# Tuning an antibody against a HotDog domain, side chain by side chain

The target is an acyl-CoA thioesterase-like N-terminal HotDog domain-containing protein from Pseudorhodoferax sp. Leaf274: MVAGFAESAATLHLIEAIGGAKFPKCIDFSIDYLRSGRPEDTYASCEIVRLGARVALVQVRCWQGKGPDQPITVARGNFLLTEANP

The starting binder is an antibody Fv: VH: QVQLVQSGAEVRKPGASVKVSCKASGDGFRYSYISWVRQAPGQGLEWMGSITIIYGKPAYAQKFQGRVTITADESTSTAYMELSSLRSEDTAIYYCARGWGGLYYIYSWGKGTLVTVSS VL: DIQMTQSPSTLSASIGDRVTITCRASEGIYKYVAWYQQKPGKAPKLLIYKASNLASGAPSRFSGSGSGTDFTLTISSLQPDDFATYYCQQTQSPPYTFGGGTKLEIK

Computed backbone of the complex, before any changes:
Amino acid sequence: MVAGFAESAATLHLIEAIGGAKFPKCIDFSIDYLRSGRPEDTYASCEIVRLGARVALVQVRCWQGKGPDQPITVARGNFLLTEANP
Amino acid sequence: QVQLVQSGAEVRKPGASVKVSCKASGDGFRYSYISWVRQAPGQGLEWMGSITIIYGKPAYAQKFQGRVTITADESTSTAYMELSSLRSEDTAIYYCARGWGGLYYIYSWGKGTLVTVSS
Amino acid sequence: DIQMTQSPSTLSASIGDRVTITCRASEGIYKYVAWYQQKPGKAPKLLIYKASNLASGAPSRFSGSGSGTDFTLTISSLQPDDFATYYCQQTQSPPYTFGGGTKLEIK
């Protein structure tokens, strides 16, 4: 559940950053579960650690009511930047 | 190779409804912003409404509010636009158009579906 | 609703000319403008996004500029293939309205 949310957040963040018609395809995604999530709203913030011509690295922090400095999950992923359709 | 394949031309009488489909190929359909834009003969482009698949909420132009319904099916990578209470001035080419959620410009257009409304 | 006023509605120019088409928004939209080219009988095609970014596959003779309310599309040296109608679109807030179009005719 949180894993899919983190990957989706990273994907959307990269789409905004790269623009055009490119699509970031997840190559790998690593997740550290820091504490159990509750059935409440979950938030994410994304940081593009590296944005190359073909590959990007994104870090994600997921949190609930205690803010981004107290995440329930941290994640990191590498994404291949491909053309969605010329 | 991503394409938007639209359903074929339709002829309808005033008062009827029409539903146009738009099948997307390629990766990332759930992150797509799918919009519907029409063009009456000899006229410009008119934005009708849209849906960002992952968010699931359509947005509509006020002119079409209440007559247009935009939906999507992730399992078939297909978006739909249904226009009800058709009038002769609804005769137009209806384009589906694809962008990414959050960006709202259109990087890919379908070939269009002609809808003719005549008595 | 944000209105997009595009001018001129028709423009005649010679091969090799520098051509400028303008689009004015009824309120500030920062850089949230896209430009499209449409040839007769064809679907539109993206040329420029976010005011000034050239779309993949668009010829480099096309450029865009502007922010706030005033935006331009420029063709640096007009080619025969550029005969088309051009549309701007604001992409800030729905309804994502288009300009009325500029039909570019080549002398």
């Amino acid at each position: 559940m949180v894993a899919g949310f983190a990957e989706s957040a990273a994907t959307l963040h990269l789409i905004e950053a790269i623009g055009g018609a490119k699509f970031p395809k997840c190559i790998d995604f690593s997740i550290d579960y820091l504490r159990s999530g509750r059935p409440e709203d979950t938030y994410a913030s994304c940081e593009i650690v590296r944005l190359g011509a073909r590959v990007a690295l994104v870090q994600v922090r997921c949190w609930q009511g205690k803010g981004p400095d107290q995440p329930i999950t941290v994640a990191r992923g590498n994404f291949l930047l491909t053309e969605a359709n010329p | 190779q991503v394409q938007l394949v639209q359903s074929g031309a339709e002829v309808r009488k005033p008062g009827a409804s029409v539903k146009v489909s738009c099948k997307a190929s390629g990766d990332g359909f759930r992150y797509s912003y799918i919009s519907w834009v029409r063009q009456a003969p000899g006229q410009g482009l008119e934005w009708m409404g849209s849906i960002t698949i992952i968010y699931g909420k359509p947005a509509y132009a006020q002119k079409f509010q209440g007559r247009v319904t935009i939906t999507a099916d992730e399992s078939t990578s297909t978006a739909y636009m249904e226009l009800s209470s058709l009038r002769s001035e609804d005769t137009a080419i209806y384009y589906c158009a694809r962008g990414w959620g959050g960006l709202y410009y259109i990087y890919s257009w379908g070939k269009g579906t002609l809808v003719t409304v005549s008595s | 609703d944000i209105q997009m006023t595009q001018s001129p509605s028709t423009l005649s120019a010679s091969i090799g000319d520098r051509v400028t088409i303008t689009c004015r928004a009824s309120e500030g939209i920062y850089k949230y403008v896209a430009w499209y080219q449409q040839k007769p009988g064809k679907a539109p095609k993206l040329l420029i996004y976010k005011a000034s970014n050239l779309a993949s596959g668009a010829p480099s003779r096309f450029s865009g500029s502007g922010s706030g309310t005033d935006f331009t599309l420029t063709i640096s040296s007009l080619q025969p293939d550029d005969f088309a109608t051009y549309y701007c679109q604001q992409t800030q807030s729905p309804p994502y309205t288009f300009g009325g179009g500029t039909k570019l005719e080549i002398k």

The site includes a target helix carrying Ser8, Thr11, Leu12, Ile15 and Glu16, a loop from Gly19 to Ala21, a strand with Lys22, Phe23 and Lys25, and the tail from Glu83 to Pro86.

Antibody residues are marked heavy or light and numbered sequentially along each chain; unmarked residues are the target's. The template is the best design so far. All structures and outcomes here are computed predictions, unverified by measurement.

## Round 1: Light Tyr49Thr

Light Tyr49, a framework residue, rests against target Gly20. Should threonine here bind worse than the template?

Yes, it is predicted to bind worse, so tyrosine stays. The variant has no reliable placement on the target. Threonine may be too short to replace a ring lying against glycine's exposed backbone.

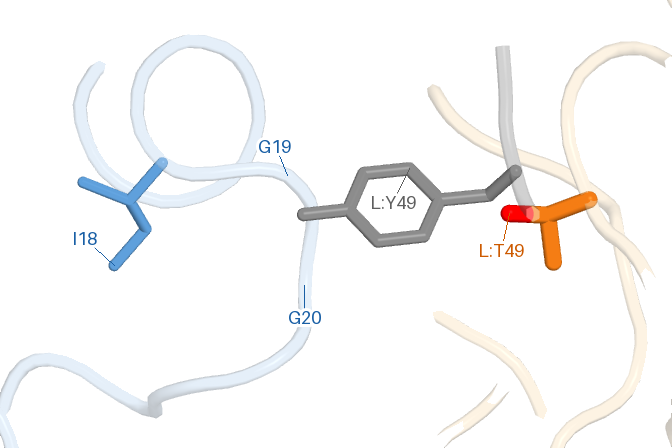
Light Tyr49Thr beside target Ile18, Gly19 and Gly20, with the old side chain gray, the new one orange and target residues blue. Dashes in these pictures mark polar contacts in a single prediction; the text follows the consensus of the predictions, so the two can differ.

## Round 2: Heavy Tyr31Phe + Gly101Ala + Tyr107Phe + light Ser56Asn

Heavy Tyr31 hydrogen-bonds to Ser8 and nestles among Thr11, Leu12, Ile15 and Phe23, while heavy Tyr107 contacts Ala21 and Ala84. Heavy Gly101 grazes Ile15, and light Ser56 grazes Glu83. Is changing all four a gain or a loss?

A predicted gain, and this becomes the template. Heavy Phe31 fills the same patch without the hydrogen bond. Heavy Phe107 keeps Ala21 and forms a backbone hydrogen bond to Asn85, and heavy Trp100 picks up Ala21. Heavy Ala101 and light Asn56 add faint contacts with Leu12 and Asn85, respectively. Less polar rings may suit this greasy surface, but no single mutation can take the credit.

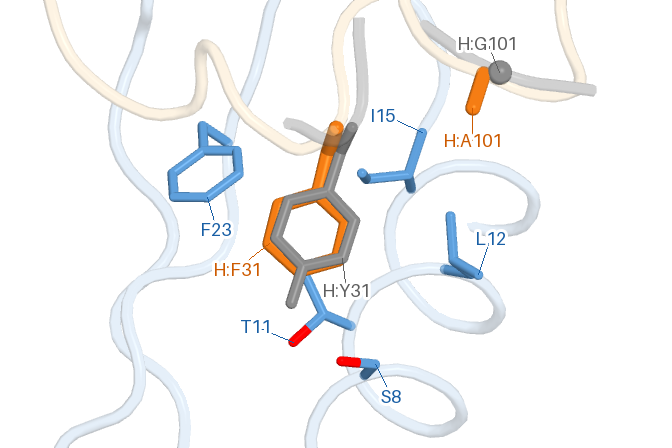
Heavy Tyr31Phe + Gly101Ala with target Ser8, Thr11, Leu12, Ile15 and Phe23.

## Round 3: Heavy Leu103Val + Tyr105Met

In CDR-H3, heavy Leu103 touches Ile15 and Glu16, and heavy Tyr105 hydrogen-bonds to the Gly20 backbone. Does this pair raise, lower or preserve binding?

It raises predicted binding, and both mutations carry forward. Heavy Val103 sits against Ile15 and Gly19, while heavy Met105 gives up the hydrogen bond and lies across Gly20 and Ala21. A snug fit along this loop may matter more than that bond.

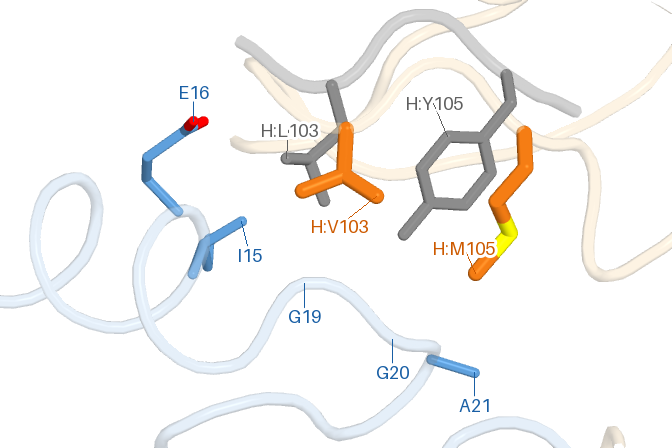
Heavy Leu103Val + Tyr105Met with target Ile15, Glu16 and Gly19 to Ala21.

## Round 4: Heavy Val103Leu + Met105Tyr + Phe107Arg + light Asn56Ser

Three reversions accompany a new arginine. The outgoing heavy residues cover Ile15, the glycine loop and Ala84, and light Asn56 meets Glu83. Does the variant bind less well?

Yes, far less well in the model, and it is dropped. Heavy Tyr105 and heavy Arg107 hydrogen-bond to the loop's backbone, but both positions lose Ala21, as does heavy Trp100. Light Tyr49 and light Ser56 lose their contacts too. New polar bonds apparently cannot pay for the lost packing.

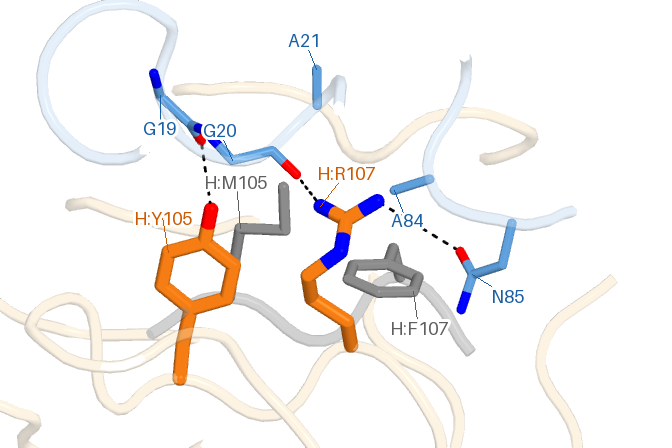
Heavy Phe107Arg + Met105Tyr with target Gly19 to Ala21, Ala84 and Asn85.

## Round 5: Heavy Gly102Lys

Heavy Gly102, in CDR-H3, only brushes Glu16. Should a lysine here bind worse than the template?

No, it is expected to bind better, and it joins the template. The lysine lies against Glu16 and forms a salt bridge with it. This lone mutation owns the gain, probably by supplying reach and a complementary charge where there was no side chain.

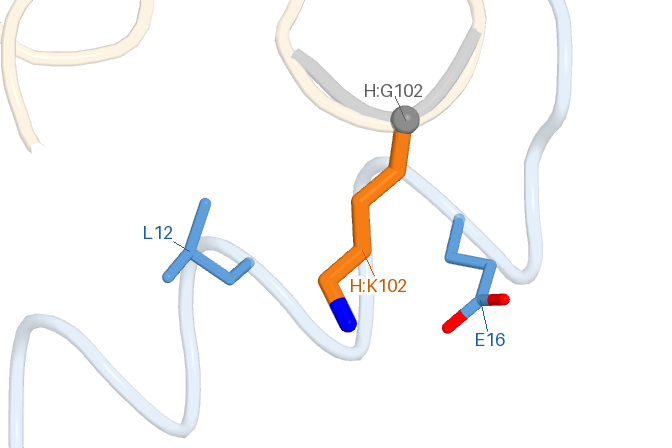
Heavy Gly102Lys with target Leu12 and Glu16.

## Round 6: Heavy Gly28Leu + Phe31Gln + Trp100Arg + Ala101Met

Heavy Trp100 spans Ile15, Ala21, Phe23 and Ala84 and hydrogen-bonds to the backbone of Ala21 and Lys22. Heavy Phe31 covers the helix face, heavy Gly28 skims Phe23, and heavy Ala101 skims Leu12 and Ile15. Gain or loss?

A large predicted loss, so the template stands. No dependable complex emerges to inspect, but putting polar side chains in place of two central rings plausibly dismantles the hydrophobic core.

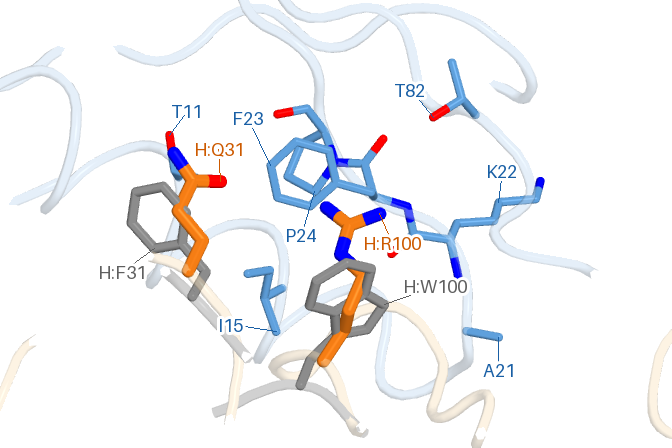
Heavy Trp100Arg + Phe31Gln, overlaid on the template's pose, near target Thr11, Ile15, Ala21, Lys22 and Phe23.

## Round 7: Heavy Arg30Thr + Phe31Tyr + Ile54Val + Val103Ser

Heavy Arg30 and heavy Ile54 lightly touch the helix that heavy Phe31 covers, while heavy Val103 contacts Ile15 and Gly19. Does this set raise, lower or preserve binding?

It sharply lowers predicted binding and is discarded. Heavy Tyr31 regains its Ser8 hydrogen bond, but heavy Ser103 loses Ile15, and heavy Thr30 and heavy Val54 no longer reach Ser8. Uncovering hydrophobic Ile15 is one likely cost among the four changes.

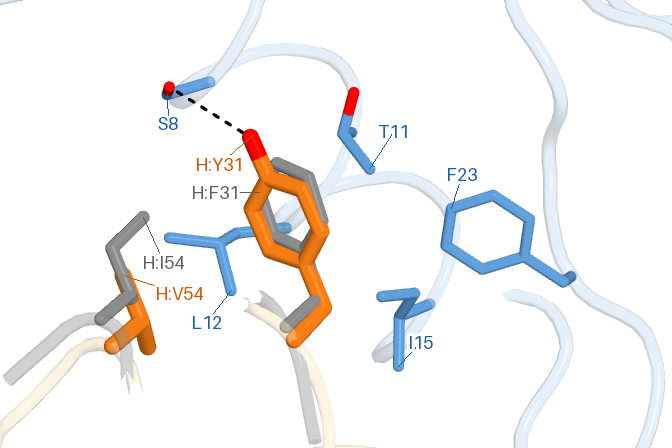
Heavy Phe31Tyr + Ile54Val with target Ser8, Thr11, Leu12, Ile15 and Phe23.

## Round 8: Heavy Tyr55Ile + Phe107Tyr

Heavy Tyr55, in CDR-H2, grazes Leu12, and heavy Phe107 rests on Ala21 and Ala84. Does this variant bind less well?

Yes, modelled binding is weaker, and neither mutation stays. Heavy Tyr107 keeps both alanines and makes a backbone hydrogen bond to Asn85, while heavy Ile55 has no lasting target contact. These small shifts do not clearly explain the loss.

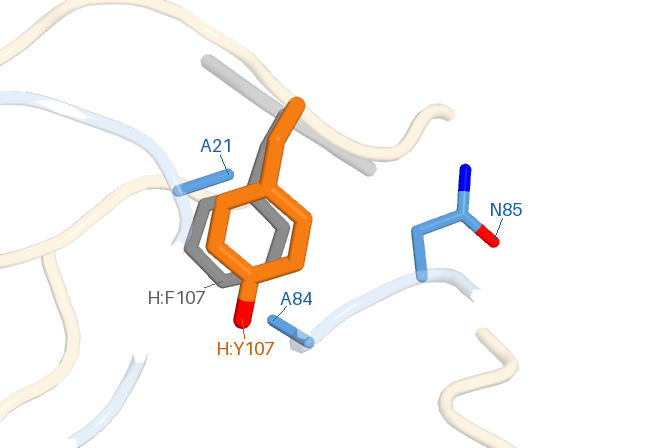
Heavy Phe107Tyr with target Ala21, Ala84 and Asn85.

## Round 9: Heavy Tyr55Phe + Val103Thr + Met105Glu + light Asn56Ser

Heavy Val103 and heavy Met105 together cover Ile15 and the glycine loop. Heavy Tyr55 skims Leu12, and light Asn56 leans on Glu83. Should the variant bind worse than the template?

Yes, far worse by prediction, so it is set aside. Heavy Thr103 loses Gly19, heavy Glu105 hardly reaches Gly20, and heavy Trp100 loses its hold on Ala21. The other two mutated positions also loosen. Glutamate probably fits poorly against a loop with no positive charge to offer.

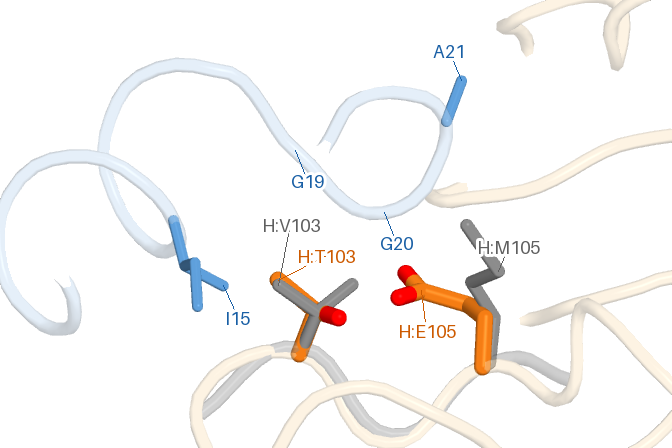
Heavy Val103Thr + Met105Glu with target Ile15 and Gly19 to Ala21.

## Round 10: Heavy Tyr55Phe + Phe107Leu + Ser108Lys + light Asn56Lys

Heavy Phe107 bridges Ala21 and Ala84, while heavy Ser108 has no regular partner. Heavy Tyr55 and light Asn56 still border Leu12 and Glu83. Is this a gain or a loss?

A computed loss, leaving the template unchanged. Heavy Phe55 settles on Leu12, light Lys56 meets Glu83 without a salt bridge, and heavy Lys108 brushes Pro86. However, heavy Leu107 misses Ala84, and packing fades between heavy Trp100 and Ala21 and between heavy Asp27 and Phe23. Leucine may be too small to stand in for the ring.

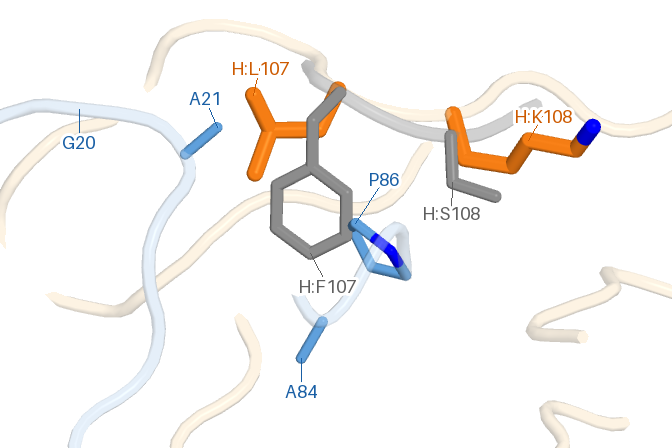
Heavy Phe107Leu + Ser108Lys with target Gly20, Ala21, Ala84 and Pro86.

## Round 11: Heavy Phe31Ile + light Asn56Thr

Heavy Phe31, in CDR-H1, lies across the helix and Phe23, and light Asn56, in CDR-L2, touches Glu83. Does the pair raise, lower or preserve binding?

It greatly lowers predicted binding and is dropped. The model finds no trustworthy arrangement for the complex. Branched isoleucine may be a poor substitute for a flat ring, though the light mutation could contribute.

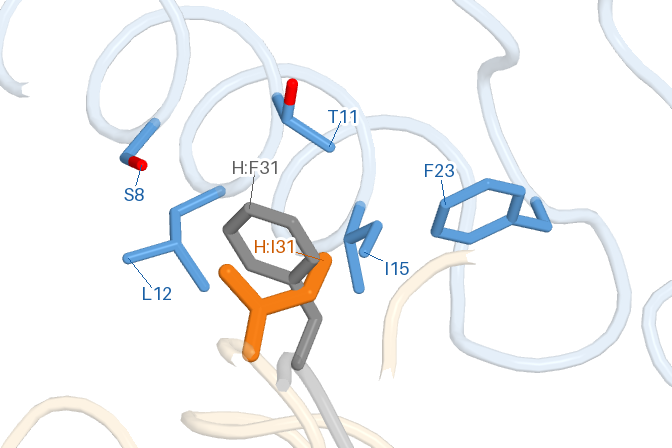
Heavy Phe31Ile with target Ser8, Thr11, Leu12, Ile15 and Phe23.

## Round 12: Heavy Pro58Leu + Ser108Gln

Neither heavy Pro58 in CDR-H2 nor heavy Ser108 in CDR-H3 consistently touches the target. Does this variant bind less well?

No, it is predicted to bind better and becomes the template. Heavy Leu58 stays off the target, and heavy Gln108 just reaches Asn85. Elsewhere, heavy Tyr55 settles onto Leu12 and heavy Val2 leaves Ala84. Removing proline might let CDR-H2 adjust, but the contacts give no firm explanation.

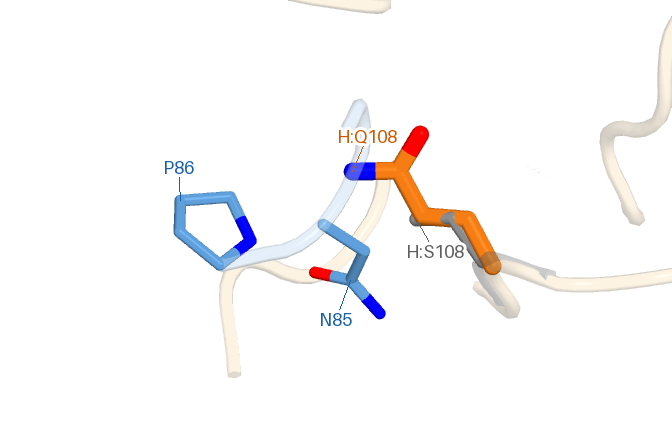
Heavy Ser108Gln with target Asn85 and Pro86.

## Round 13: Heavy Phe31Trp + Ile54Leu

Heavy Phe31 occupies the patch between the helix and Phe23, and heavy Ile54 now presses on Leu12. Should this pair bind worse than the template?

Yes, the prediction is worse, and the template holds. Heavy Trp31 touches the same residues, but heavy Leu54 and heavy Tyr55 ease off Leu12, even as heavy Lys102 reaches it. Heavy Arg30 loses a hydrogen bond to Ser8. The larger ring may displace its neighbours, or leucine's shape may fit less well.

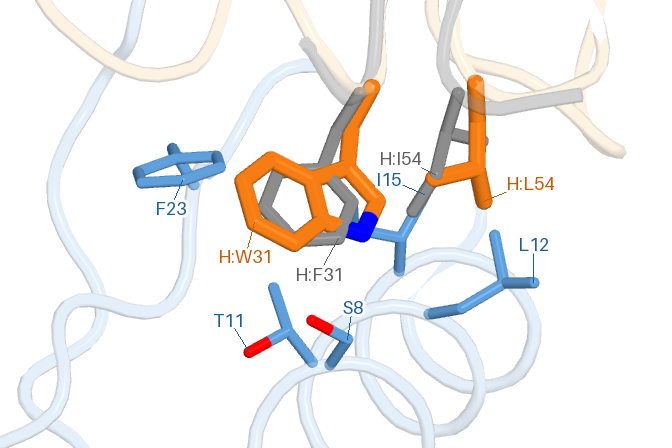
Heavy Phe31Trp + Ile54Leu with target Ser8, Thr11, Leu12, Ile15 and Phe23.

## Round 14: Heavy Tyr55Phe

Heavy Tyr55 lies against Leu12. Is removing its hydroxyl a gain or a loss?

Seemingly neither: predicted binding is about the same, and tyrosine stays. Phenylalanine keeps the Leu12 contact, suggesting that the hydroxyl adds little.

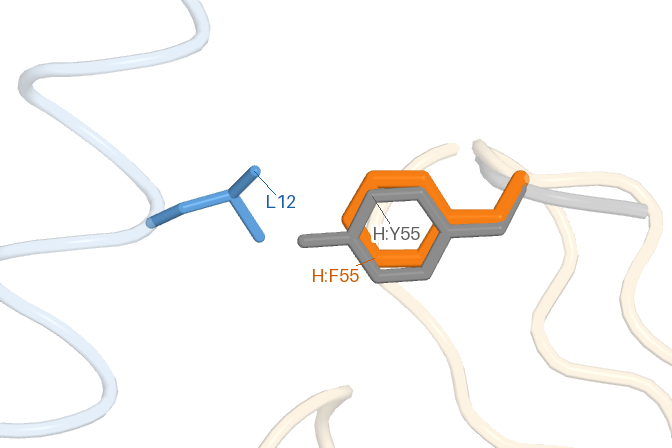
Heavy Tyr55Phe with target Leu12.

## Round 15: Heavy Gly28Val + Trp100Leu + Ala101Tyr + light Tyr49Ser

Heavy Trp100 touches helix, loop, strand and tail, and light Tyr49 covers Gly19 and Gly20. Heavy Gly28 grazes Phe23, and heavy Ala101 grazes the helix. Do these mutations raise, lower or preserve binding?

They lower modelled binding steeply, and none is kept. The antibody cannot be placed with confidence. Losing two rings is a plausible cause, echoing rounds 1 and 6, although crowding at the two small positions could also matter.

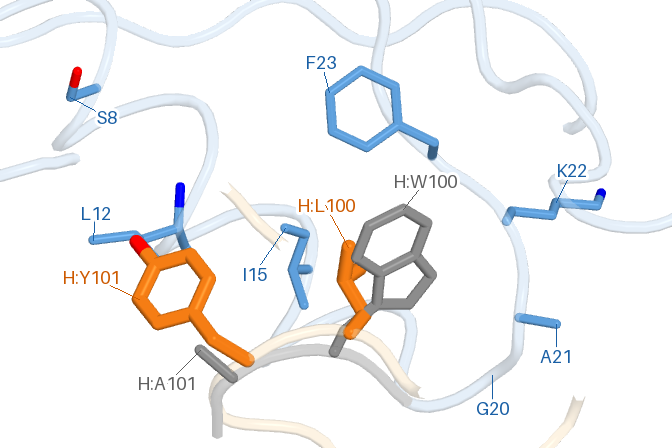
Heavy Trp100Leu + Ala101Tyr, overlaid on the template's pose, near target Leu12, Ile15, Ala21, Lys22 and Phe23.

## What this target wants

The best design comes from round 12 and is predicted to bind far better than the start, with a confidently modelled interface. It carries heavy Tyr31Phe + Pro58Leu + Gly101Ala + Gly102Lys + Leu103Val + Tyr105Met + Tyr107Phe + Ser108Gln, plus light Ser56Asn.

Its sequence is: VH: QVQLVQSGAEVRKPGASVKVSCKASGDGFRFSYISWVRQAPGQGLEWMGSITIIYGKLAYAQKFQGRVTITADESTSTAYMELSSLRSEDTAIYYCARGWAKVYMIFQWGKGTLVTVSS VL: DIQMTQSPSTLSASIGDRVTITCRASEGIYKYVAWYQQKPGKAPKLLIYKASNLANGAPSRFSGSGSGTDFTLTISSLQPDDFATYYCQQTQSPPYTFGGGTKLEIK

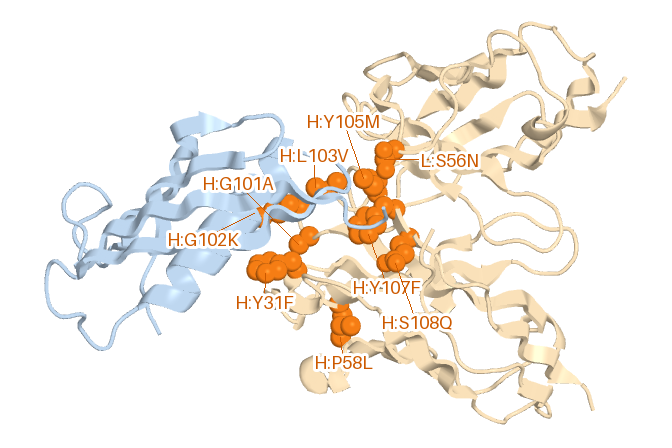
The final complex, with the target pale blue, the binder pale orange and side chains that differ from the start as orange spheres.

The predictions favor an aromatic core: phenylalanine at heavy 31 against the helix and Phe23, tryptophan at heavy 100 between Ile15, Ala21 and Phe23, and phenylalanine at heavy 107 across Ala21 and Ala84. Along the glycine loop they favor close, uncharged packing from heavy Val103, heavy Met105 and light Tyr49.

At the rim, they favor lysine at heavy 102 facing Glu16, and accept tyrosine or phenylalanine at heavy 55, which joins heavy Ile54 on Leu12. The best design also pairs heavy Asp27 with Lys25, heavy Arg30 with Ser8 and light Asn56 with Glu83.

Though mostly drawn from combined mutations, the predictions argue against removing the core rings, shrinking light Tyr49, putting polar residues at heavy 103 or charges at heavy 105 and 107, and trading the packing around Ile15 and Ala21 for extra hydrogen bonds.